# Antibody Fv substitutions against 2-keto-4-pentenoate hydratase

Target, *Bradyrhizobium* 2-keto-4-pentenoate hydratase: MCHISACRHLCLRQCSPIPEVEYQARLGADLPPRAEPYTVQEVGDAVASLHPGIELAECRFVHDAAFPPMPAILADGAGSGSIVLGEAIADWRSRDIANQDVVLNCNGALRRRGSAAEAIDHPLVPLTWLANELSRTGIGLRAGQTVSTGTLTGMLRPKAGETYVADFGPLGNVSATYA

Starting Fv, numbered sequentially along each chain: VH: QVQLVQSGAEVKKPGSSVKVSCKASGYIFKLHALHWVRQAPGQGLEWIGYIIAAFGTTEYNQKFKDKATITADESTNTAYMELSSLRSEDTAVYYCARLDDGGRYWGQGTLVTVSS VL: DIQMTQSPSTLSASVGDRVTITCSASSSNNYIHWYQQKPGKAPKLLIYTVSNLASGVPARFSGSGSGTEFTLTISSLQPDDFATYYCHQSYKYPLTFGQGTKVEVK

Backbone model:
Amino acid sequence: MCHISACRHLCLRQCSPIPEVEYQARLGADLPPRAEPYTVQEVGDAVASLHPGIELAECRFVHDAAFPPMPAILADGAGSGSIVLGEAIADWRSRDIANQDVVLNCNGALRRRGSAAEAIDHPLVPLTWLANELSRTGIGLRAGQTVSTGTLTGMLRPKAGETYVADFGPLGNVSATYA
Amino acid sequence: QVQLVQSGAEVKKPGSSVKVSCKASGYIFKLHALHWVRQAPGQGLEWIGYIIAAFGTTEYNQKFKDKATITADESTNTAYMELSSLRSEDTAVYYCARLDDGGRYWGQGTLVTVSS
Amino acid sequence: DIQMTQSPSTLSASVGDRVTITCSASSSNNYIHWYQQKPGKAPKLLIYTVSNLASGVPARFSGSGSGTEFTLTISSLQPDDFATYYCHQSYKYPLTFGQGTKVEVK
Repeated sequence: MCHISACRHLCLRQCSPIPEVEYQARLGADLPPRAEPYTVQEVGDAVASLHPGIELAECRFVHDAAFPPMPAILADGAGSGSIVLGEAIADWRSRDIANQDVVLNCNGALRRRGSAAEAIDHPLVPLTWLANELSRTGIGLRAGQTVSTGTLTGMLRPKAGETYVADFGPLGNVSATYA
Repeated sequence: QVQLVQSGAEVKKPGSSVKVSCKASGYIFKLHALHWVRQAPGQGLEWIGYIIAAFGTTEYNQKFKDKATITADESTNTAYMELSSLRSEDTAVYYCARLDDGGRYWGQGTLVTVSS
Repeated sequence: DIQMTQSPSTLSASVGDRVTITCSASSSNNYIHWYQQKPGKAPKLLIYTVSNLASGVPARFSGSGSGTEFTLTISSLQPDDFATYYCHQSYKYPLTFGQGTKVEVK
């Protein structure tokens, strides 16, 4: 583990993008700053589509006592070219998203598993938290943004040549290959 | 910490209806599908359907779509299943379940007996 | 619909025996779970997603398999293990269960 303040550049050189298997939420309506907290219902109504995804998380921030809060990390992933986005989950509001087991295979072999229920409760939970954090800071969320809702399978260190397939069962799949 | 507590046993006459309740606690009820599963005496388990209260969406096993109606009340964190036009073959224990990671949380079951 | 077929339907065994129960799925998937059920009780999860031991379940239980063939194994049967066992698939609706395997005292 790198010491953040002393080895900032070394950590960036030694960090490989971490494959984070997660749901990605694309907003179809604005969630601007406001005085009343957003409810999970209101945030859910603002989501146009939900997607399986692999975020190739980079160490883009200095890890020190002032490490950025979770909203900044989630928002950074929304505009990144480091996201592999699967097809929109058909009828996502009618699907038992939380209960869906997700399996991460590496070169055909099971490496990890997870579910929203275990990691984040439901994708709307961290999204609602983010909407309220950004409302409090005066930033808000906007239609068209894609938001990462948190890793389902934890973090692992990839190696060159590995192919990861995130299998969301009937909800779809996505894959990424490390060169 | 997750708990699912069901209403008590019911004895019904053929042709009537029954409404079984399942009160949830320890989690965000409206975001998680609440499933119903039945088990006839001496038989295996049959999935009936689920509801996601936040969106009012339901999914039913085709076998039960004309027998069962699943609803929910978000204000009381309670799911309901109504069985209509009861017949003796509807005699079973009815479970509610949250099928997180393959069915981790189950209610205690509600015996519905239809006496002819 | 994915049919789940268990074998055997009934198994007579003694304490200390190695017990193996098999489950065949009519189409390939890796979303297979195993439950234990005792009379008058709700099902209890033992194994999820083929081979993962559920919290609080003794290590003598294990799951294996792939594709369409899956196995629940009890390495050394204990008195508490006499029960009915069900496999379950959560890949495709309608969700389905095997017909059950009753493990009873020899």

All structures and binding effects here come from computation, not experiment.

## The heavy-chain loops

The first candidate, heavy-chain K30Q+T57F+L99M, decreased predicted affinity. K30 and L99 had only grazed the target, whereas T57 had hydrogen-bonded to the target's R93 backbone and rested against S94. Phenylalanine cannot form that side-chain bond, a possible cause, but no reliable pose emerged. The starting design remained the parent.

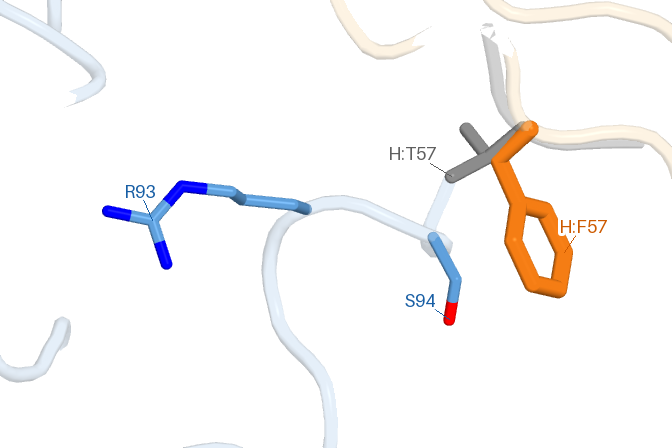
Heavy-chain T57F near target R93 and S94, with the old side chain gray, the new one orange and target residues blue. In every panel, a dashed line is a polar contact in that particular model; the discussion ignores those that don't recur across predictions.

Heavy-chain F55L+T57L+D100A+D101L underperformed badly in silico and could not be placed reliably. F55 had lain against target W92, R93 and L124, D100 had touched A117, and the heavy chain's D101 had formed a salt bridge with R113. Trading an aromatic ring and polar groups for aliphatic side chains may have cost both packing and polar bonds.

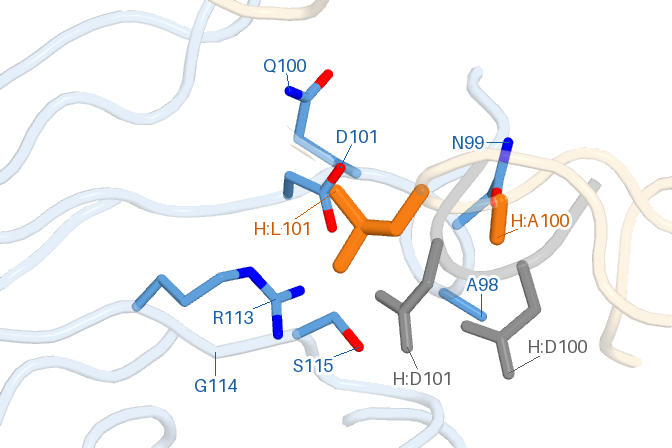
Heavy-chain D100A+D101L overlaid on the parent's pose near target N99, D101 and R113.

With heavy-chain L31F+Y50I+G102Y and light-chain Y93W, predicted affinity fell sharply. L31 had nestled against target V40 and H122, and Y50 had hydrogen-bonded to the S94 backbone. Isoleucine lacks that hydroxyl and the other substitutions added bulk, though the uncertain pose left the cause open.

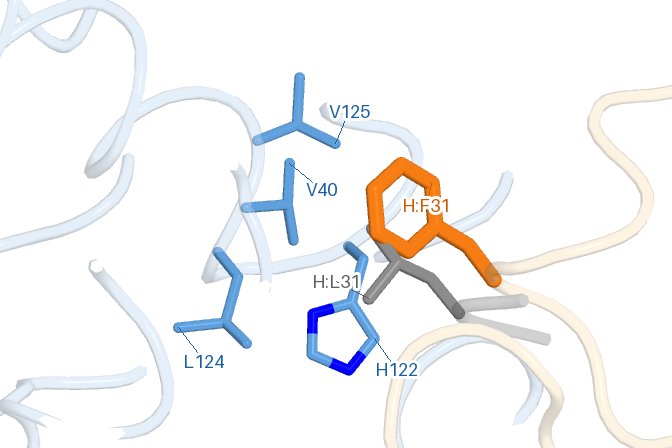
Heavy-chain L31F near target V40 and H122.

## CDR-H2 and the target backbone

Heavy-chain Y50Q+T57E also underperformed by a wide margin in silico, with no dependable pose. Both original hydroxyl-bearing residues had bonded to the target backbone, at S94 and R93 respectively. The replacements were polar too, suggesting that polarity without the matching reach was insufficient.

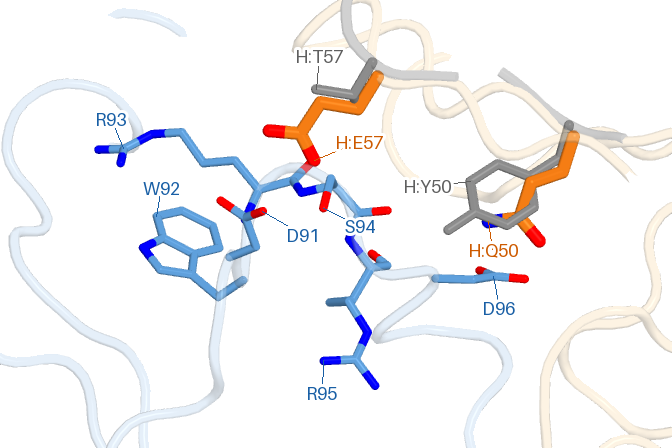
Heavy-chain Y50Q+T57E overlaid on the parent's pose near target R93 and S94.

Heavy-chain I28N+T57E produced a large decrease in predicted affinity, again without a settled pose. I28 had only brushed target D121 and V125. Suspicion therefore fell on the recurring glutamate, which cannot donate a side-chain hydrogen bond to a backbone carbonyl.

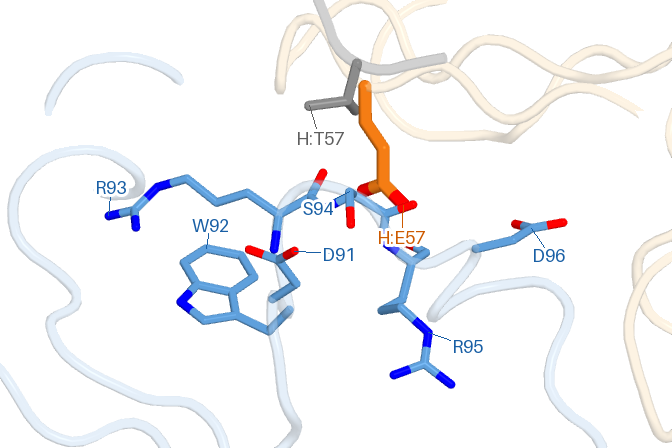
Heavy-chain T57E overlaid on the parent's pose near target R93 and S94.

## CDR-H3 and the surrounding loops

Combining heavy-chain L31F+I52V+D101E with light-chain Y91W lowered predicted affinity steeply. I52 had leaned on target S94 and R95, and Y91 on G169 and P170. Even conservative substitutions may have disturbed these fits, and glutamate kept a negative charge near target D101 and E118. The pose was too uncertain to tell.

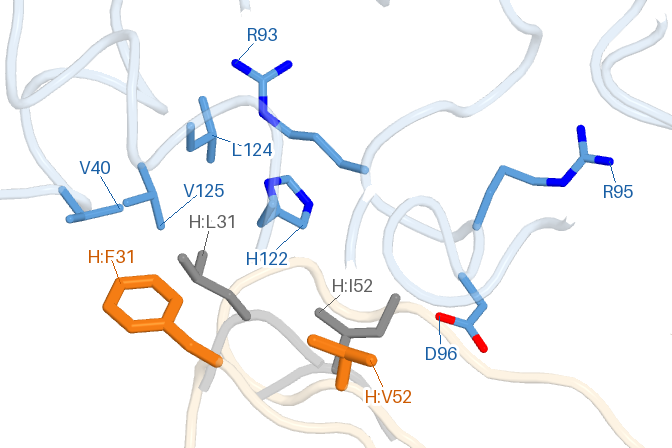
Heavy-chain L31F+I52V near target V40, H122 and R95.

Heavy-chain T57S+D101S+G102S greatly outperformed the parent in silico and replaced it. The heavy chain's aspartate had paired with target R113 but sat close to the acidic D101 and E118. Serine hydrogen-bonded to all of these and to S115, probably relieving repulsion while staying polar. S57 preserved threonine's contacts, and S102 made no stable contact.

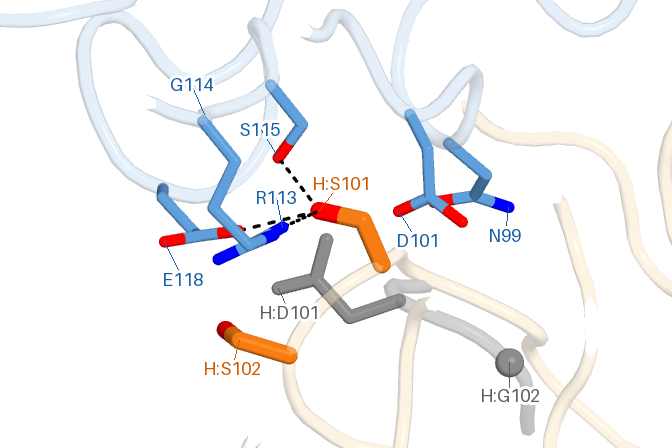
Heavy-chain D101S+G102S near target D101, R113, S115 and E118.

Predicted affinity dropped heavily with heavy-chain I52S+S57A and light-chain Y31V, and no trustworthy pose remained. Y31 had covered target D101 and V103 and hydrogen-bonded to D167 and G169. Valine offers neither the ring nor the hydroxyl, while the heavy-chain substitutions removed hydrophobic bulk and another hydroxyl. Any of these losses could have mattered.

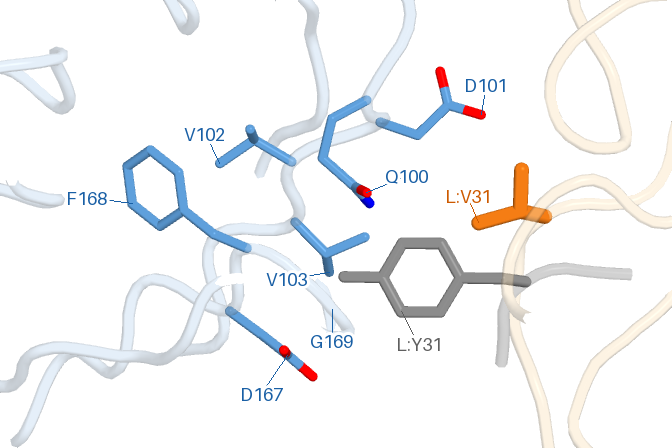
Light-chain Y31V near target D101, V103, D167 and G169.

## The surface around target Q41 and D96

Heavy-chain A54L+D100S increased predicted affinity and became the parent. Leucine kept the backbone hydrogen bond to target Q41 and added side-chain packing there. S100 still touched N99, with one less negative charge near an acidic surface. Heavy-chain H32 and A33 gained hydrogen bonds to target N99 and D96, although some packing was lost elsewhere. Either substitution could have helped.

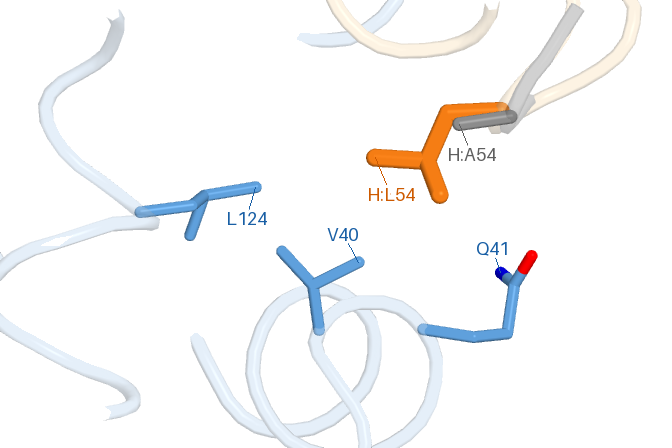
Heavy-chain A54L near target V40, Q41 and L124.

Heavy-chain A33K with light-chain Y91M strongly underperformed in silico, leaving the pose unresolved. A33 had fitted against target D96 and bonded to it through its backbone. Lysine offered a complementary charge but may have been too long, while methionine removed the ring lying on target G169 and P170.

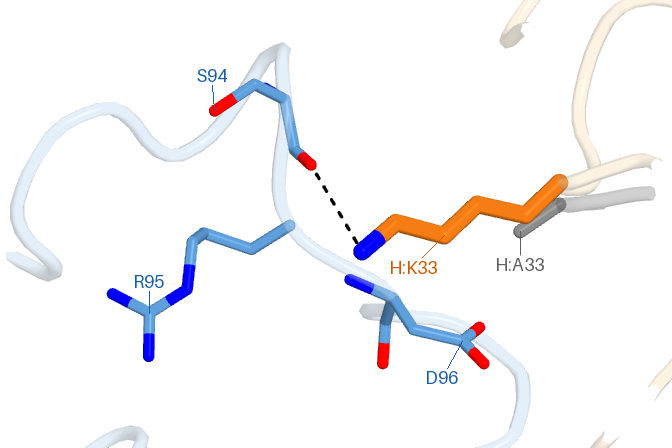
Heavy-chain A33K near target S94, R95 and D96.

For heavy-chain A33R+H35N+L54T+F55W, predicted affinity decreased greatly and placement was unreliable. A33 and H35 had both bonded to target D96, while L54 and F55 had covered Q41, G44, W92 and R93. Crowding by arginine or tryptophan was plausible but unconfirmed.

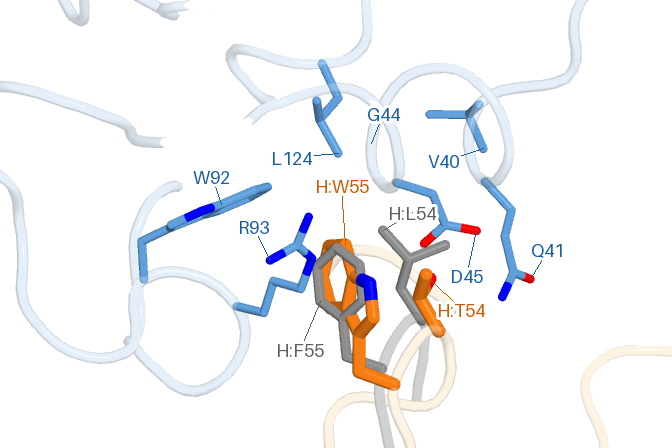
Heavy-chain L54T+F55W near target Q41, G44, W92 and R93.

## CDR-H2 and the light-chain loops

Heavy-chain I52N with light-chain N29V+N52S+S90R outperformed the parent in silico and was carried forward. Isoleucine had simply rested on the target, whereas asparagine hydrogen-bonded to the R93 and R95 backbone. Light-chain R90 formed a salt bridge with target D101, which serine had not reached. These bonds probably outweighed light-chain Y31's lost bonds to target D167, now engaged by light-chain N30. V29 and S52 made little or no contact.

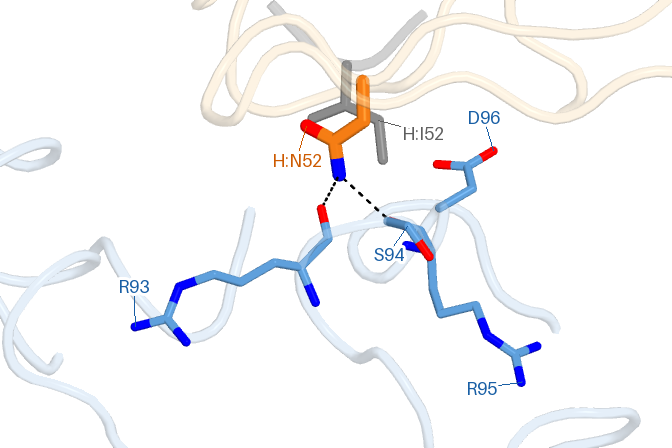
Heavy-chain I52N near target R93, S94 and R95.

A large loss of predicted affinity followed heavy-chain L54N+F55I with light-chain Y93F. N54 lost leucine's hold on target Q41, I55 no longer reached G44 or W92, and F93 lost contact with P170. New hydrogen bonds nearby apparently did not make up for the reduced packing.

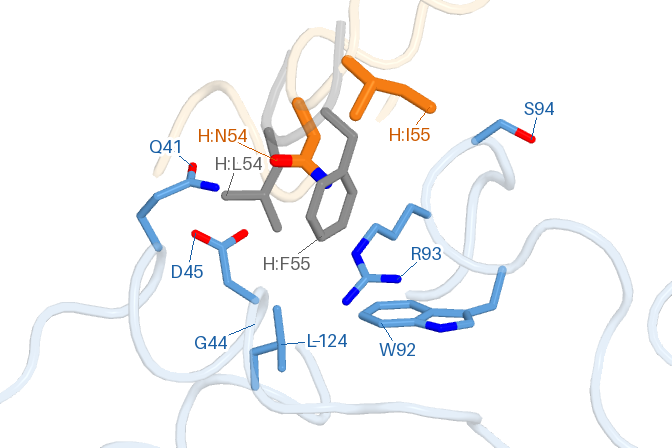
Heavy-chain L54N+F55I near target Q41, G44, W92 and R93.

Heavy-chain H32D+N52Y+L54P+F55Y fell far short of the parent in silico and yielded no credible pose. H32 had hydrogen-bonded to target N99 and D121, so aspartate risked repulsion from D121. Tyrosine displaced N52's backbone-binding amide, and proline may have distorted the loop beside target Q41.

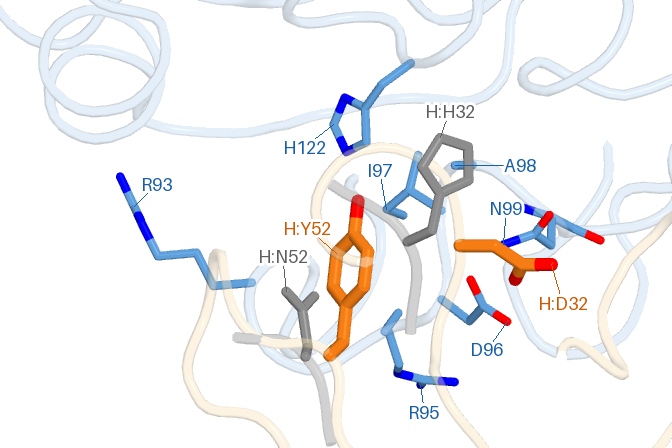
Heavy-chain H32D+N52Y overlaid on the parent's pose near target R93, R95 and N99.

Light-chain N30S+L95Y left predicted affinity essentially unchanged, and the parent was kept. Serine maintained asparagine's hydrogen bond to target D167, suggesting that either small polar residue could serve. Y95 only skimmed target Q100 and P170.

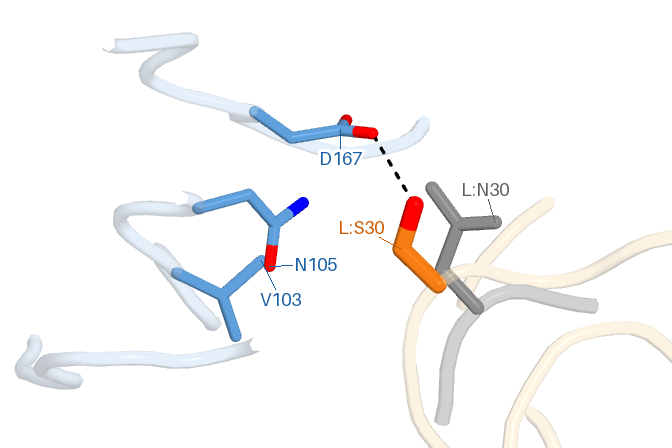
Light-chain N30S near target V103 and D167.

Heavy-chain F55L+S100A with light-chain S52N underperformed in silico. Leucine retained contact with target R93 but lost G44 and W92, and neighboring L54 lost its bond to Q41. The other substituted positions kept their contacts, pointing tentatively to the missing ring.

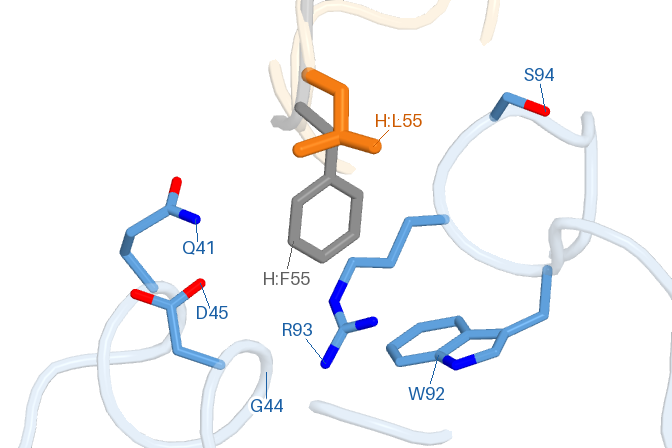
Heavy-chain F55L near target G44, W92 and R93.

## The surface around target N99 and E118

Heavy-chain R98N+L99W with light-chain S52R sharply decreased predicted affinity. R52 gained a salt bridge to target E118, but N98 lost arginine's hydrogen bond to N99, which W99 only brushed. The pose shifted, and heavy-chain H32 lost target A98, N99 and A117. The new charge pair apparently could not compensate.

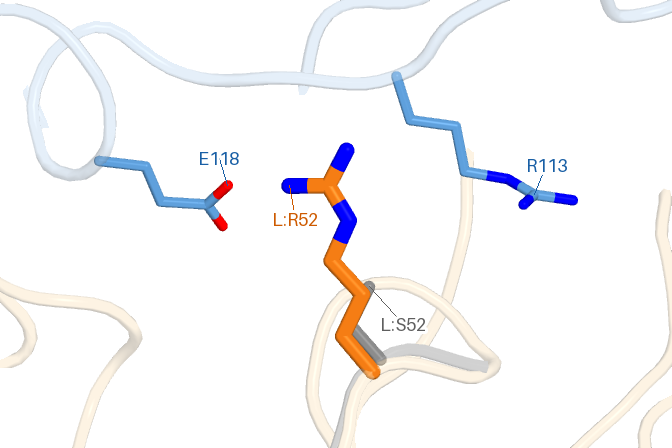
Light-chain S52R near target R113 and E118, with the old binder overlaid on the new pose.

## The interface as a whole

The best design carried heavy-chain I52N+A54L+T57S+D100S+D101S+G102S and light-chain N29V+N52S+S90R. It far outperformed the starting design in silico, with a confidently modelled interface.

Final sequence: VH: QVQLVQSGAEVKKPGSSVKVSCKASGYIFKLHALHWVRQAPGQGLEWIGYINALFGSTEYNQKFKDKATITADESTNTAYMELSSLRSEDTAVYYCARLSSSGRYWGQGTLVTVSS VL: DIQMTQSPSTLSASVGDRVTITCSASSSVNYIHWYQQKPGKAPKLLIYTVSSLASGVPARFSGSGSGTEFTLTISSLQPDDFATYYCHQRYKYPLTFGQGTKVEVK

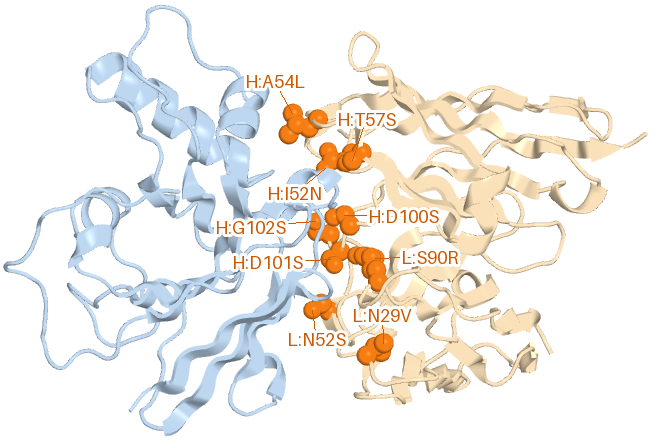
The final complex, with the target pale blue, the binder pale orange and side chains differing from the start as orange spheres.

Because substitutions always came in groups, each residue preference remained an inference. Along the target's R93–R95 backbone, the predictions favored hydrogen-bond donors of suitable reach: heavy-chain Y50, N52 and a small hydroxyl residue at 57. Beside them they favored hydrophobic cover, with heavy-chain L54 on Q41, F55 on G44 and W92, and L31 on V40 and H122. Heavy-chain H32, H35 and R98 supplied polar partners for target D121, D96 and N99, with compact A33 against D96.

Around the target's acidic D101 and E118, the predictions favored neutral serines at heavy-chain 100–102 and a positive charge at light-chain 90. Light-chain Y31, Y91 and Y93 provided aromatic cover from target V103 to P170, and a small polar residue at light-chain 30 served D167.

The predictions disfavored designs with acidic residues at heavy-chain 32, 57 or 101, long basic residues at heavy-chain 33, or any of the tested replacements for heavy-chain F55. They also argued against gaining a peripheral salt bridge at the expense of the contacts around target N99.